# Side-chain preferences of a minibinder against PilT

The binder covered a surface of the clostridial twitching motility protein PilT where a helix rich in charged residues lay beside a more hydrophobic patch, formed by β-strands and both ends of the chain. All structures and outcomes described here were predicted by computer, not measured.

Target sequence: MIQAIVGRKGSGKTKRLLDMANEALKVEHGHIVFVDDDKRYMYDLRHEIRFVDASEYMPKEHRSPDALVALLGGMLAADYDITLICVDAFHRLANADWENMASLFERLDALGSTHNCTFLLSISADSSELPDFILQYAV

Starting binder, 65 residues: MFDEAEARALAEEIEQARRRYPGNRDFDRLERRFERFASSPDPNNRLVRLFAVALRVLEREAEAQ

Co-folded model of the target and the binder:
């Protein structure tokens, strides 16, 4: 399953994502991974949550939907116990237009179904200008 | 195994939050998303509990305002 936190830049999406990750420890029986493009928020997470700095594996010049799917798929292949992956900076890591974003969501939904994992994503956009497909994932 | 009673209880909690914070559109959005999930072909209780996580975070934010 995919859940998305949507809002304009600076609207508090990262804080809400961090809060949801930390709160999810109370209900998730598997491992929780938090993915971001820098280490600024690492110390806001409970120590049980694995932090991954995607910039170490996805340089800005090589960011794409394919690279992001490969990174997340590799994590799931290496650890069967991951049940939740939180992705901050999702738009920056995906580096995709809205058409490619829709395809990326379908690919992640399939990946998560295969591995029994939920993706919780932060997405920078004005909620009044969102493509309709995003609304089915928005929280 | 999907527990419909757990899902109904969460739906009631979301509705109560909407009434408690009537100007907060986050609860309206959460309600619509949860209703769509609960009517989907393959709902499950782990995901119900993640929706409950979202509710708790939103309530905390609304209380702090």
């Amino acid at each position: 399953m995919i859940q998305a936190i949507v809002g304009r830049k600076g609207s508090g999406k990262t804080k809400r994502l961090l809060d949801m990750a930390n709160e999810a420890l109370k209900v998730e029986h598997g491992h929780i991974v938090f993915v971001d493009d820098d280490k600024r928020y690492m110390y806001d997470l409970r120590h049980e949550i694995r932090f991954v700095d995607a910039s170490e594996y996805m340089p800005k010049e090589h960011r794409s939907p394919d690279a992001l799917v490969a990174l997340l798929g590799g994590m799931l292949a290496a650890d069967y116990d991951i049940t939740l992956i939180c992705v901050d900076a999702f738009h920056r890591l995906a580096n995709a237009d809205w058409e490619n974003m829709a395809s990326l969501f379908e690919r992640l939904d399939a990946l998560g179904s295969t591995h029994n994992c939920t993706f919780l994503l932060s997405i920078s956009a004005d909620s009044s200008e969102l493509p309709d497909f995003i609304l089915q994932y928005a929280v | 195994m999907f527990d419909e009673a757990e899902a109904r209880a969460l739906a009631e909690e979301i509705e109560q939050a909407r009434r408690r914070y009537p100007g907060n559109r986050d609860f309206d959005r959460l309600e619509r998303r949860f209703e769509r999930f609960a009517s989907s072909p393959d709902p499950n209780n782990r995901l119900v509990r993640l929706f409950a996580v979202a509710l708790r975070v939103l309530e905390r934010e609304a209380e702090a305002q």

The binder's third helix made most of the contacts, supported by its second. Each step altered the working design, the best variant found up to that point.

## The target's N-terminus and charged helix

The first step, L47V, shortened a leucine that rested against target Met1. With this change, the binder's predicted hold on the target tightened, and the variant became the working design. Val47 touched both Met1 and Gln3 of the target, while binder Arg33 and Phe51 gained contacts with its terminal Val139. The smaller side chain may have let both helices settle differently.

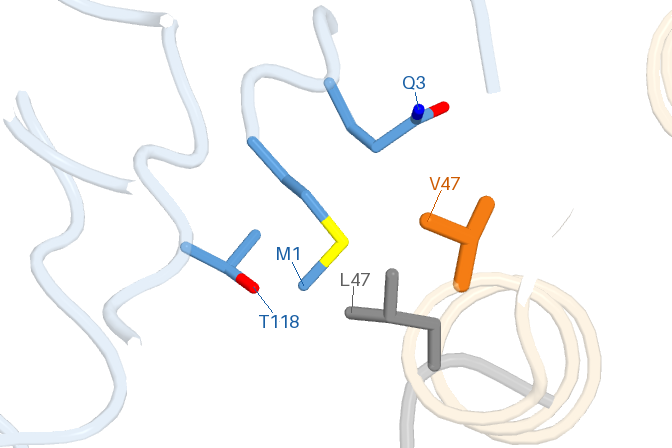
L47V beside target Met1, Gln3 and Thr118, with the old side chain gray, the new one orange and target residues blue. Only one of the repeated predictions is pictured each time, with dashes for its possible hydrogen bonds; only those that persist from model to model count as bonds in the text.

R36M/V57Y replaced an arginine that grazed target Leu135 and Gln136 and a valine seated on target Asp19 and Met20. The binder bearing this pair was predicted to underperform the working design by a wide margin. It could not be placed reliably on the target. Tyrosine may have been too bulky, although neither change was tested alone.

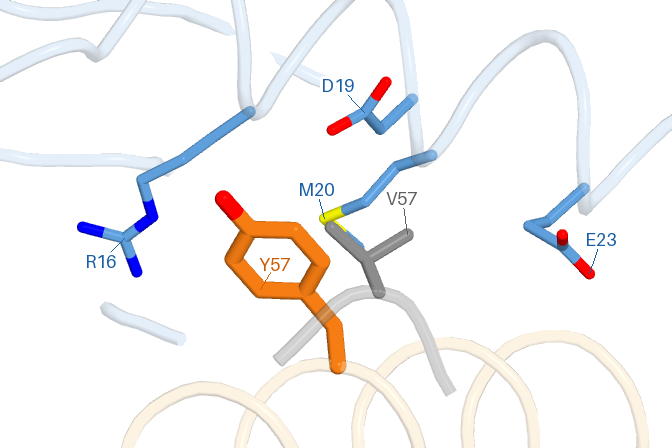
V57Y near target Arg16, Asp19, Met20 and Glu23.

N44S/R46E/V53Y came next. On the target, the asparagine had touched Met1, the valine had covered Met20, Glu23 and Ala24, and the arginine had formed a salt bridge with Glu28 and hydrogen bonds with Thr83 and Asn116. Given these changes, the variant was expected to fall short of the working design. Binder Tyr53 and Arg49 both engaged target Glu28, but Glu46 touched only target Met1. Losing the arginine's polar network was a plausible cause.

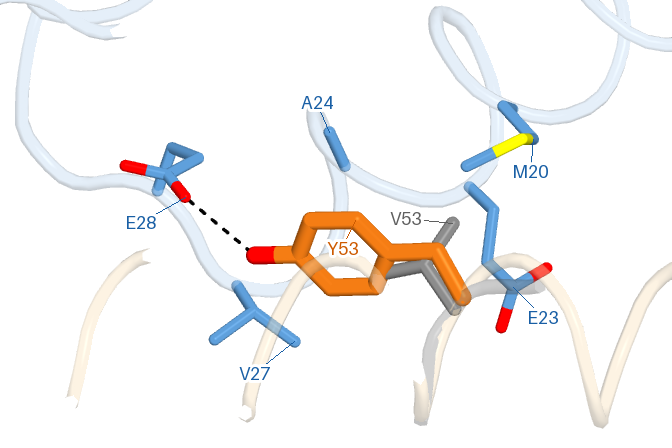
V53Y among target Met20, Glu23, Ala24, Val27 and Glu28.

## The chain termini and neighbouring helix face

F51L removed an aromatic ring that lay against target Val139. The modelled hold was essentially unchanged, and Phe51 was retained. Leucine only brushed target Gln3 and Val139, but binder Arg29 gained contacts with target Ala138 and Val139, perhaps compensating.

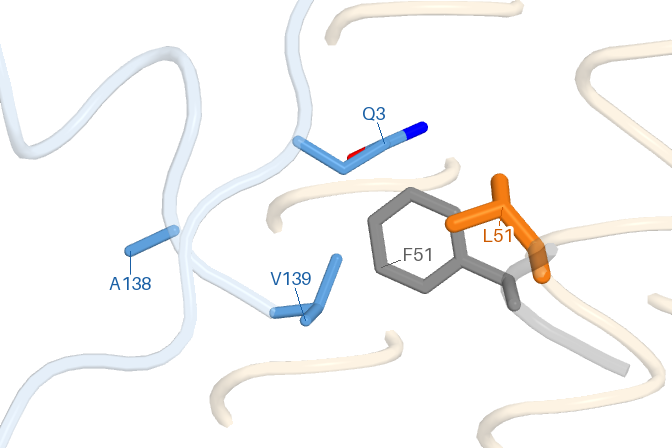
F51L near target Gln3, Ala138 and Val139.

V47S/F51V altered the same phenylalanine together with the valine touching target Met1 and Gln3. This binder underperformed the working design in the prediction. Ser47 kept only target Met1, and Val51 scarcely reached target Gln3, suggesting that too little hydrophobic surface remained to cover the termini.

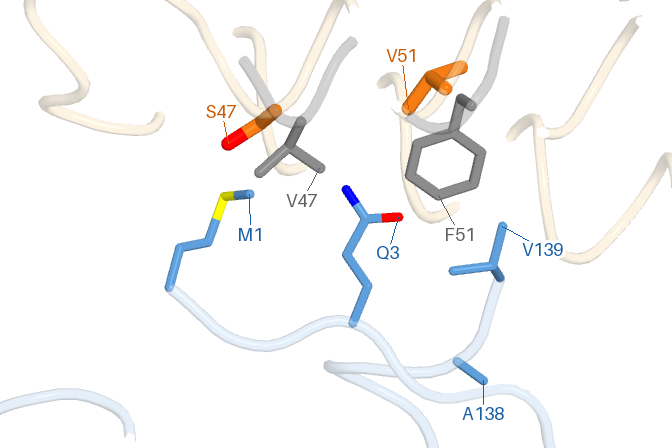
V47S/F51V beside target Met1, Gln3, Ala138 and Val139.

D42R/R49Q/V53I changed two residues without stable target contacts, along with the valine over target Met20, Glu23 and Ala24. The variant was expected to surpass the working design in binding, and all three changes were carried forward. Ile53 kept the valine's partners and added target Val27, which Gln49 also touched. Arg42 merely skimmed target Asp109, while binder Arg46 gained a hydrogen bond to target Thr118. Fuller coverage of the helix probably helped, though no single change could be credited.

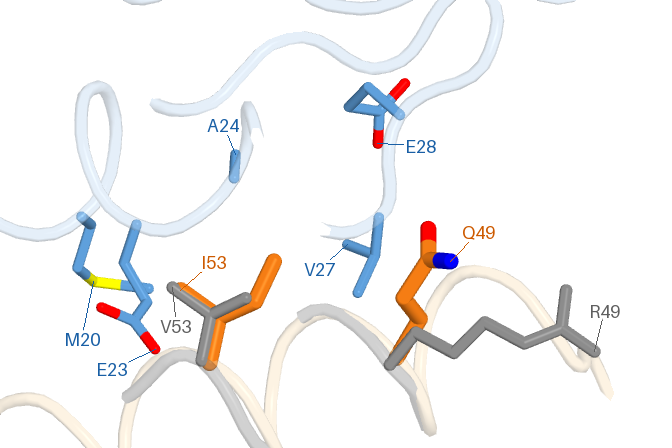
R49Q/V53I against target Met20, Glu23, Ala24, Val27 and Glu28.

F51L/V57M/E61F replaced the phenylalanine on target Val139, the valine on target Asp19, Met20 and Glu23, and a glutamate paired with target Arg16. The predicted hold loosened sharply, and no dependable bound arrangement emerged. Because F51L alone had been tolerated earlier, crowding at binder position 57 or loss of the salt bridge seemed the likelier cause.

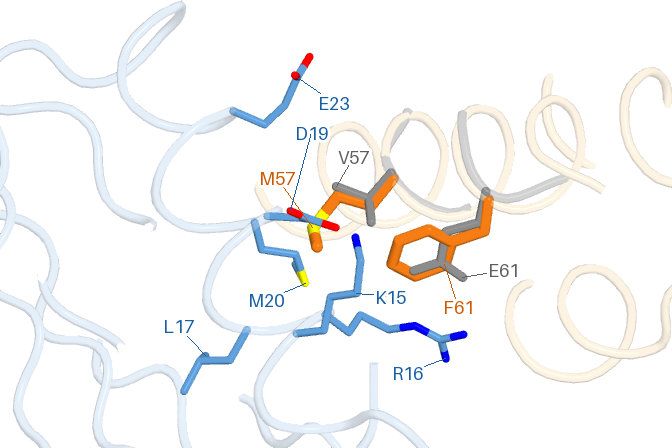
V57M/E61F laid onto the earlier design's pose, near target Lys15, Arg16, Leu17, Asp19, Met20 and Glu23.

R33L exchanged an arginine that lay along target Ala138 and Val139 and hydrogen-bonded to the latter's backbone. The binder bearing it was predicted to perform far below the working design. Leucine preserved the packing but could not donate the hydrogen bond, and binder Arg46 switched from target Thr118 to Asn116. The target's C-terminus therefore appeared to need a polar, probably positive, partner.

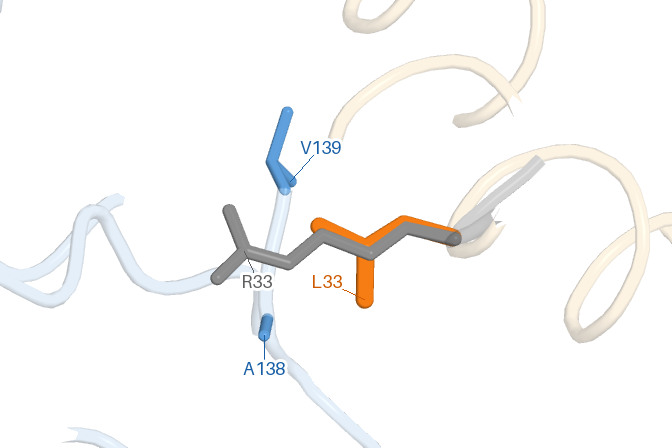
R33L beside target Ala138 and Val139.

## Around target Glu28 and Met1

R46E/E61R reversed two charges. Binder Arg46 had touched target Met1, paired with Glu28, and hydrogen-bonded to Thr118 and the Thr83 backbone, while binder Glu61 had paired with target Arg16. The variant was expected to fall far short of the working design. Glu46 retained only the Met1 contact, Arg61 sat close to the like-charged target Arg16, and binder Asp26 lost its own bridge to that residue. Charge matching had apparently failed at both ends of the helix.

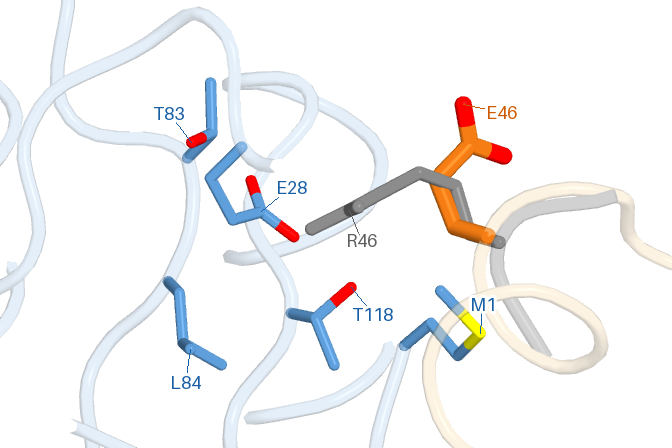
R46E among target Met1, Glu28, Thr83, Leu84 and Thr118.

V47K/F51N put polar residues in place of the valine on target Met1 and Gln3 and the phenylalanine on target Val139. With this pair, the computed hold weakened greatly. The binder shifted, with Lys47 touching target Met1 and Asn51 hardly meeting Gln3, and binder Arg33 lost its hydrogen bond to target Val139. Hydrophobic residues here may have helped position the second helix.

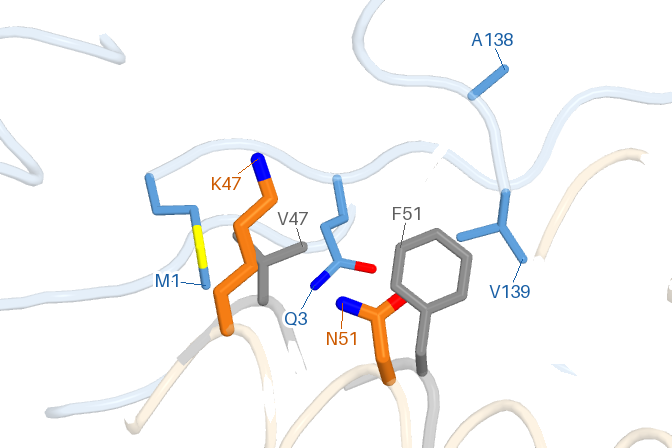
V47K/F51N near target Met1, Gln3, Ala138 and Val139.

R46V changed only the arginine that linked target Met1, Glu28, Thr83 and Thr118. The resulting binder was predicted to underperform the working design. Valine still touched target Met1, now joined by binder Asn44, but made none of the polar contacts, which implied that these contributed more than packing alone could.

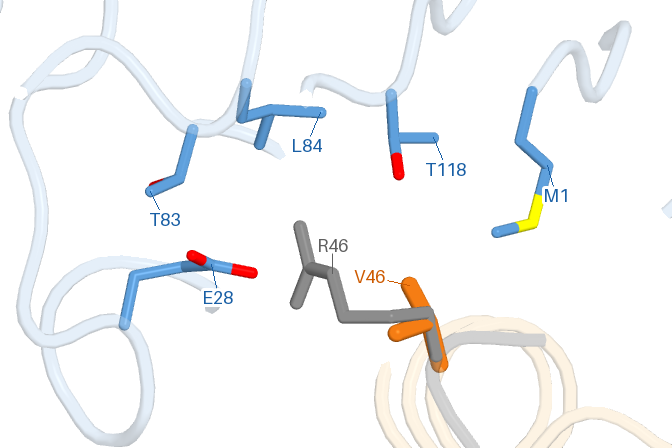
R46V near target Met1, Glu28, Thr83, Leu84 and Thr118.

R46E/Q49R replaced that arginine again and introduced another where glutamine had rested on target Val27. Given these changes, binding was expected to fall below that of the working design. Arg49 kept the Val27 contact and paired with target Glu28, whereas Glu46 reached only target Met1. A relocated salt bridge seemingly could not offset the missing hydrogen bonds and added negative charge.

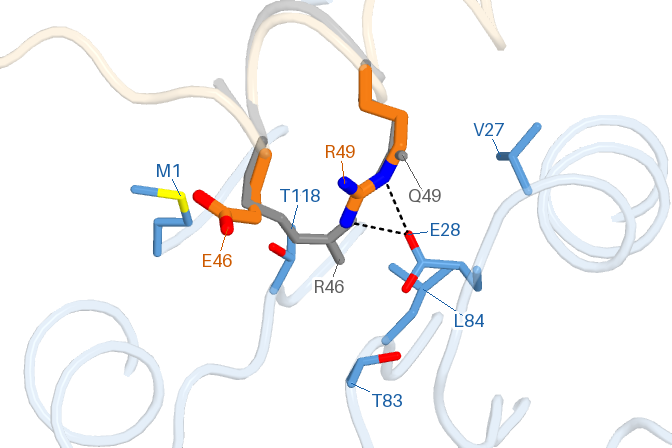
R46E/Q49R beside target Met1, Val27, Glu28, Thr83, Leu84 and Thr118.

## Around target Arg16

D26E lengthened an acidic side chain paired with target Arg16. The predicted hold stayed about the same, so Asp26 remained. Glutamate kept the salt bridge, suggesting that charge mattered more than length. Binder Leu58 lost contact with target Arg16 at no evident cost.

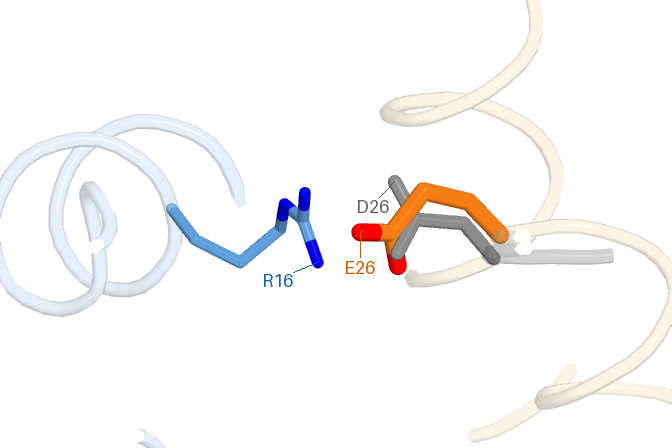
D26E beside target Arg16.

L30N/R56K/E61D altered residues that contacted target Val139, Glu23 and Arg16, respectively. As modelled, this binder underperformed the working design. Lys56 still met target Glu23, but Asn30 had no lasting partner, and Asp61 paired with target Lys15 instead. Either the lost packing or the redirected salt bridge could have been responsible.

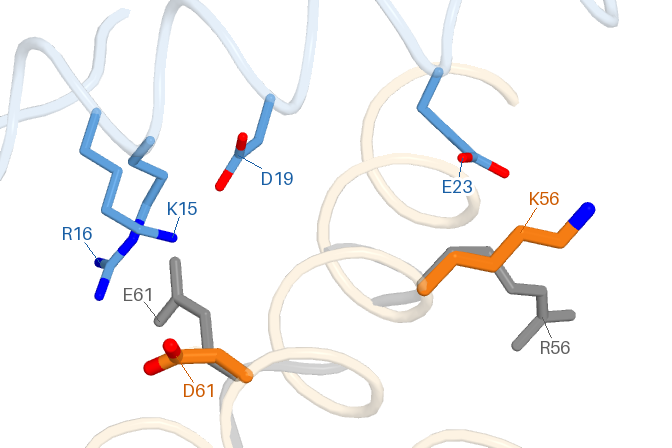
R56K/E61D near target Lys15, Arg16, Asp19 and Glu23.

A54L/E61Y enlarged an alanine on target Met20 and replaced the glutamate bridging to target Arg16. The variant was expected to bind less well than the working design. Leu54 additionally reached target Arg16 and Val139, and Tyr61 lay against target Lys15 and Asp19, hydrogen-bonding to the latter. These gains may have been outweighed by crowding or by the missing salt bridge.

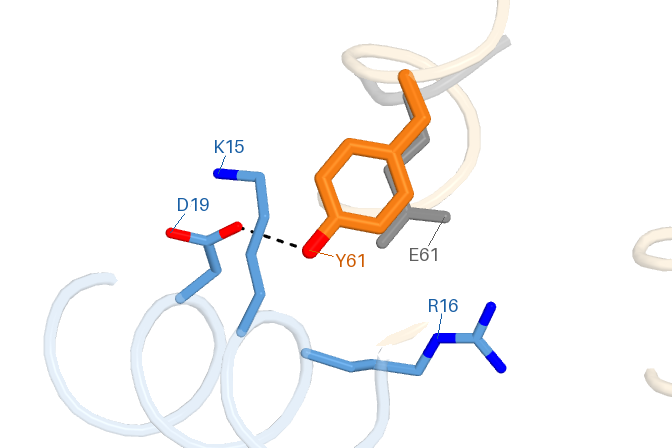
E61Y beside target Lys15, Arg16 and Asp19.

## The strand surface and helix rim

A38M/L50I changed an alanine with no stable target contact and a leucine that touched target Gln3. With this pair, the predicted hold tightened, and both changes entered the working design. Ile50 contacted target Thr118 and Val139 as well as Gln3, while Met38 found no steady partner. Isoleucine's branching near the backbone probably fitted this surface better, although an indirect effect of methionine could not be excluded.

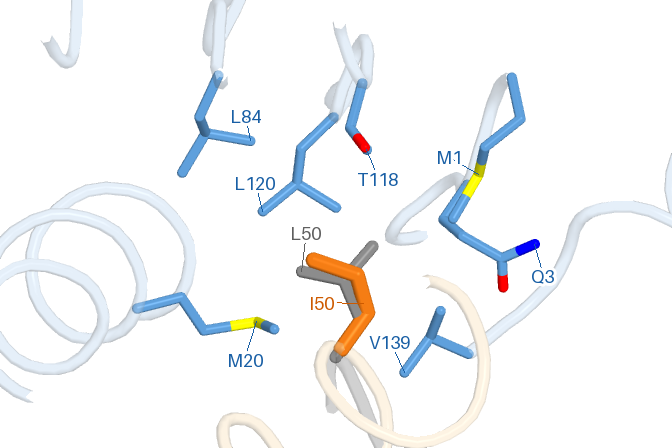
L50I among target Met1, Gln3, Met20, Leu84, Thr118, Leu120 and Val139.

F51V/R60W replaced the phenylalanine on target Val139 and an arginine that paired with target Glu23 near Lys26. The binder bearing both was predicted to underperform the working design severely. Trp60 lay against target Glu23 without a salt bridge, while Val51 only grazed target Val139 and binder Ile50 lost it altogether. Both the charge pairing and the terminal packing may have mattered.

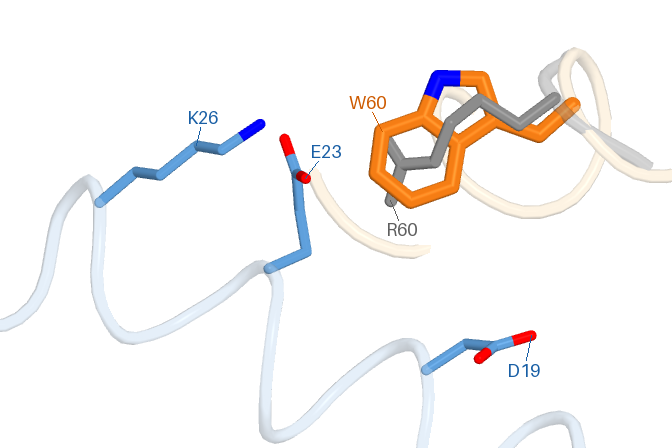
R60W near target Asp19, Glu23 and Lys26.

## The interface as a whole

The best design overall carried A38M/D42R/L47V/R49Q/L50I/V53I. Its interface was modelled with confidence, and it was predicted to bind far better than the starting design.

Final sequence: MFDEAEARALAEEIEQARRRYPGNRDFDRLERRFERFMSSPRPNNRVVQIFAIALRVLEREAEAQ

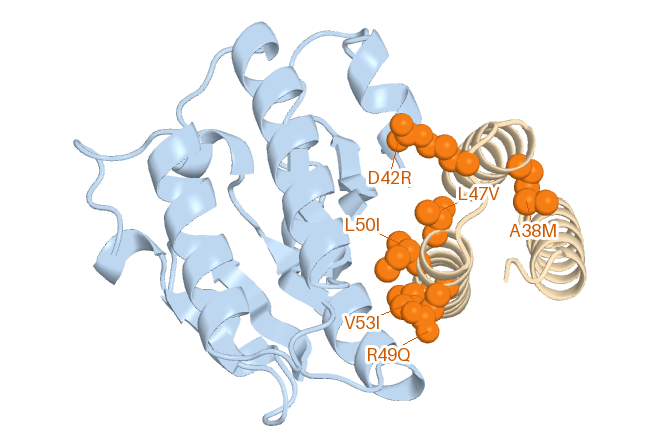
The final complex, with the target pale blue, the binder pale orange and side chains that differ from the start as orange spheres.

The predictions favored a hydrophobic centre of modest, β-branched side chains: binder Val47 on target Met1, Ile50 on target Gln3, Thr118 and Val139, and Ile53 along the target helix. Binder position 51 accepted phenylalanine or leucine. Variants with polar residues at binder positions 47 or 30, valine or asparagine at 51, or larger residues at 54 or 57 fared worse, though always alongside other changes.

Around that centre, the predictions favored specific polar partners. The clearest were binder Arg33 at the target's C-terminus and binder Arg46 at target Glu28, Thr83 and Thr118, since hydrophobic replacement of either alone weakened predicted binding. Less directly, they supported acidic residues at binder positions 26 and 61 facing target Arg16, preferably glutamate at 61, and binder Arg60 opposite target Glu23. They weighed against reversing these charges or trading them for hydrophobic bulk.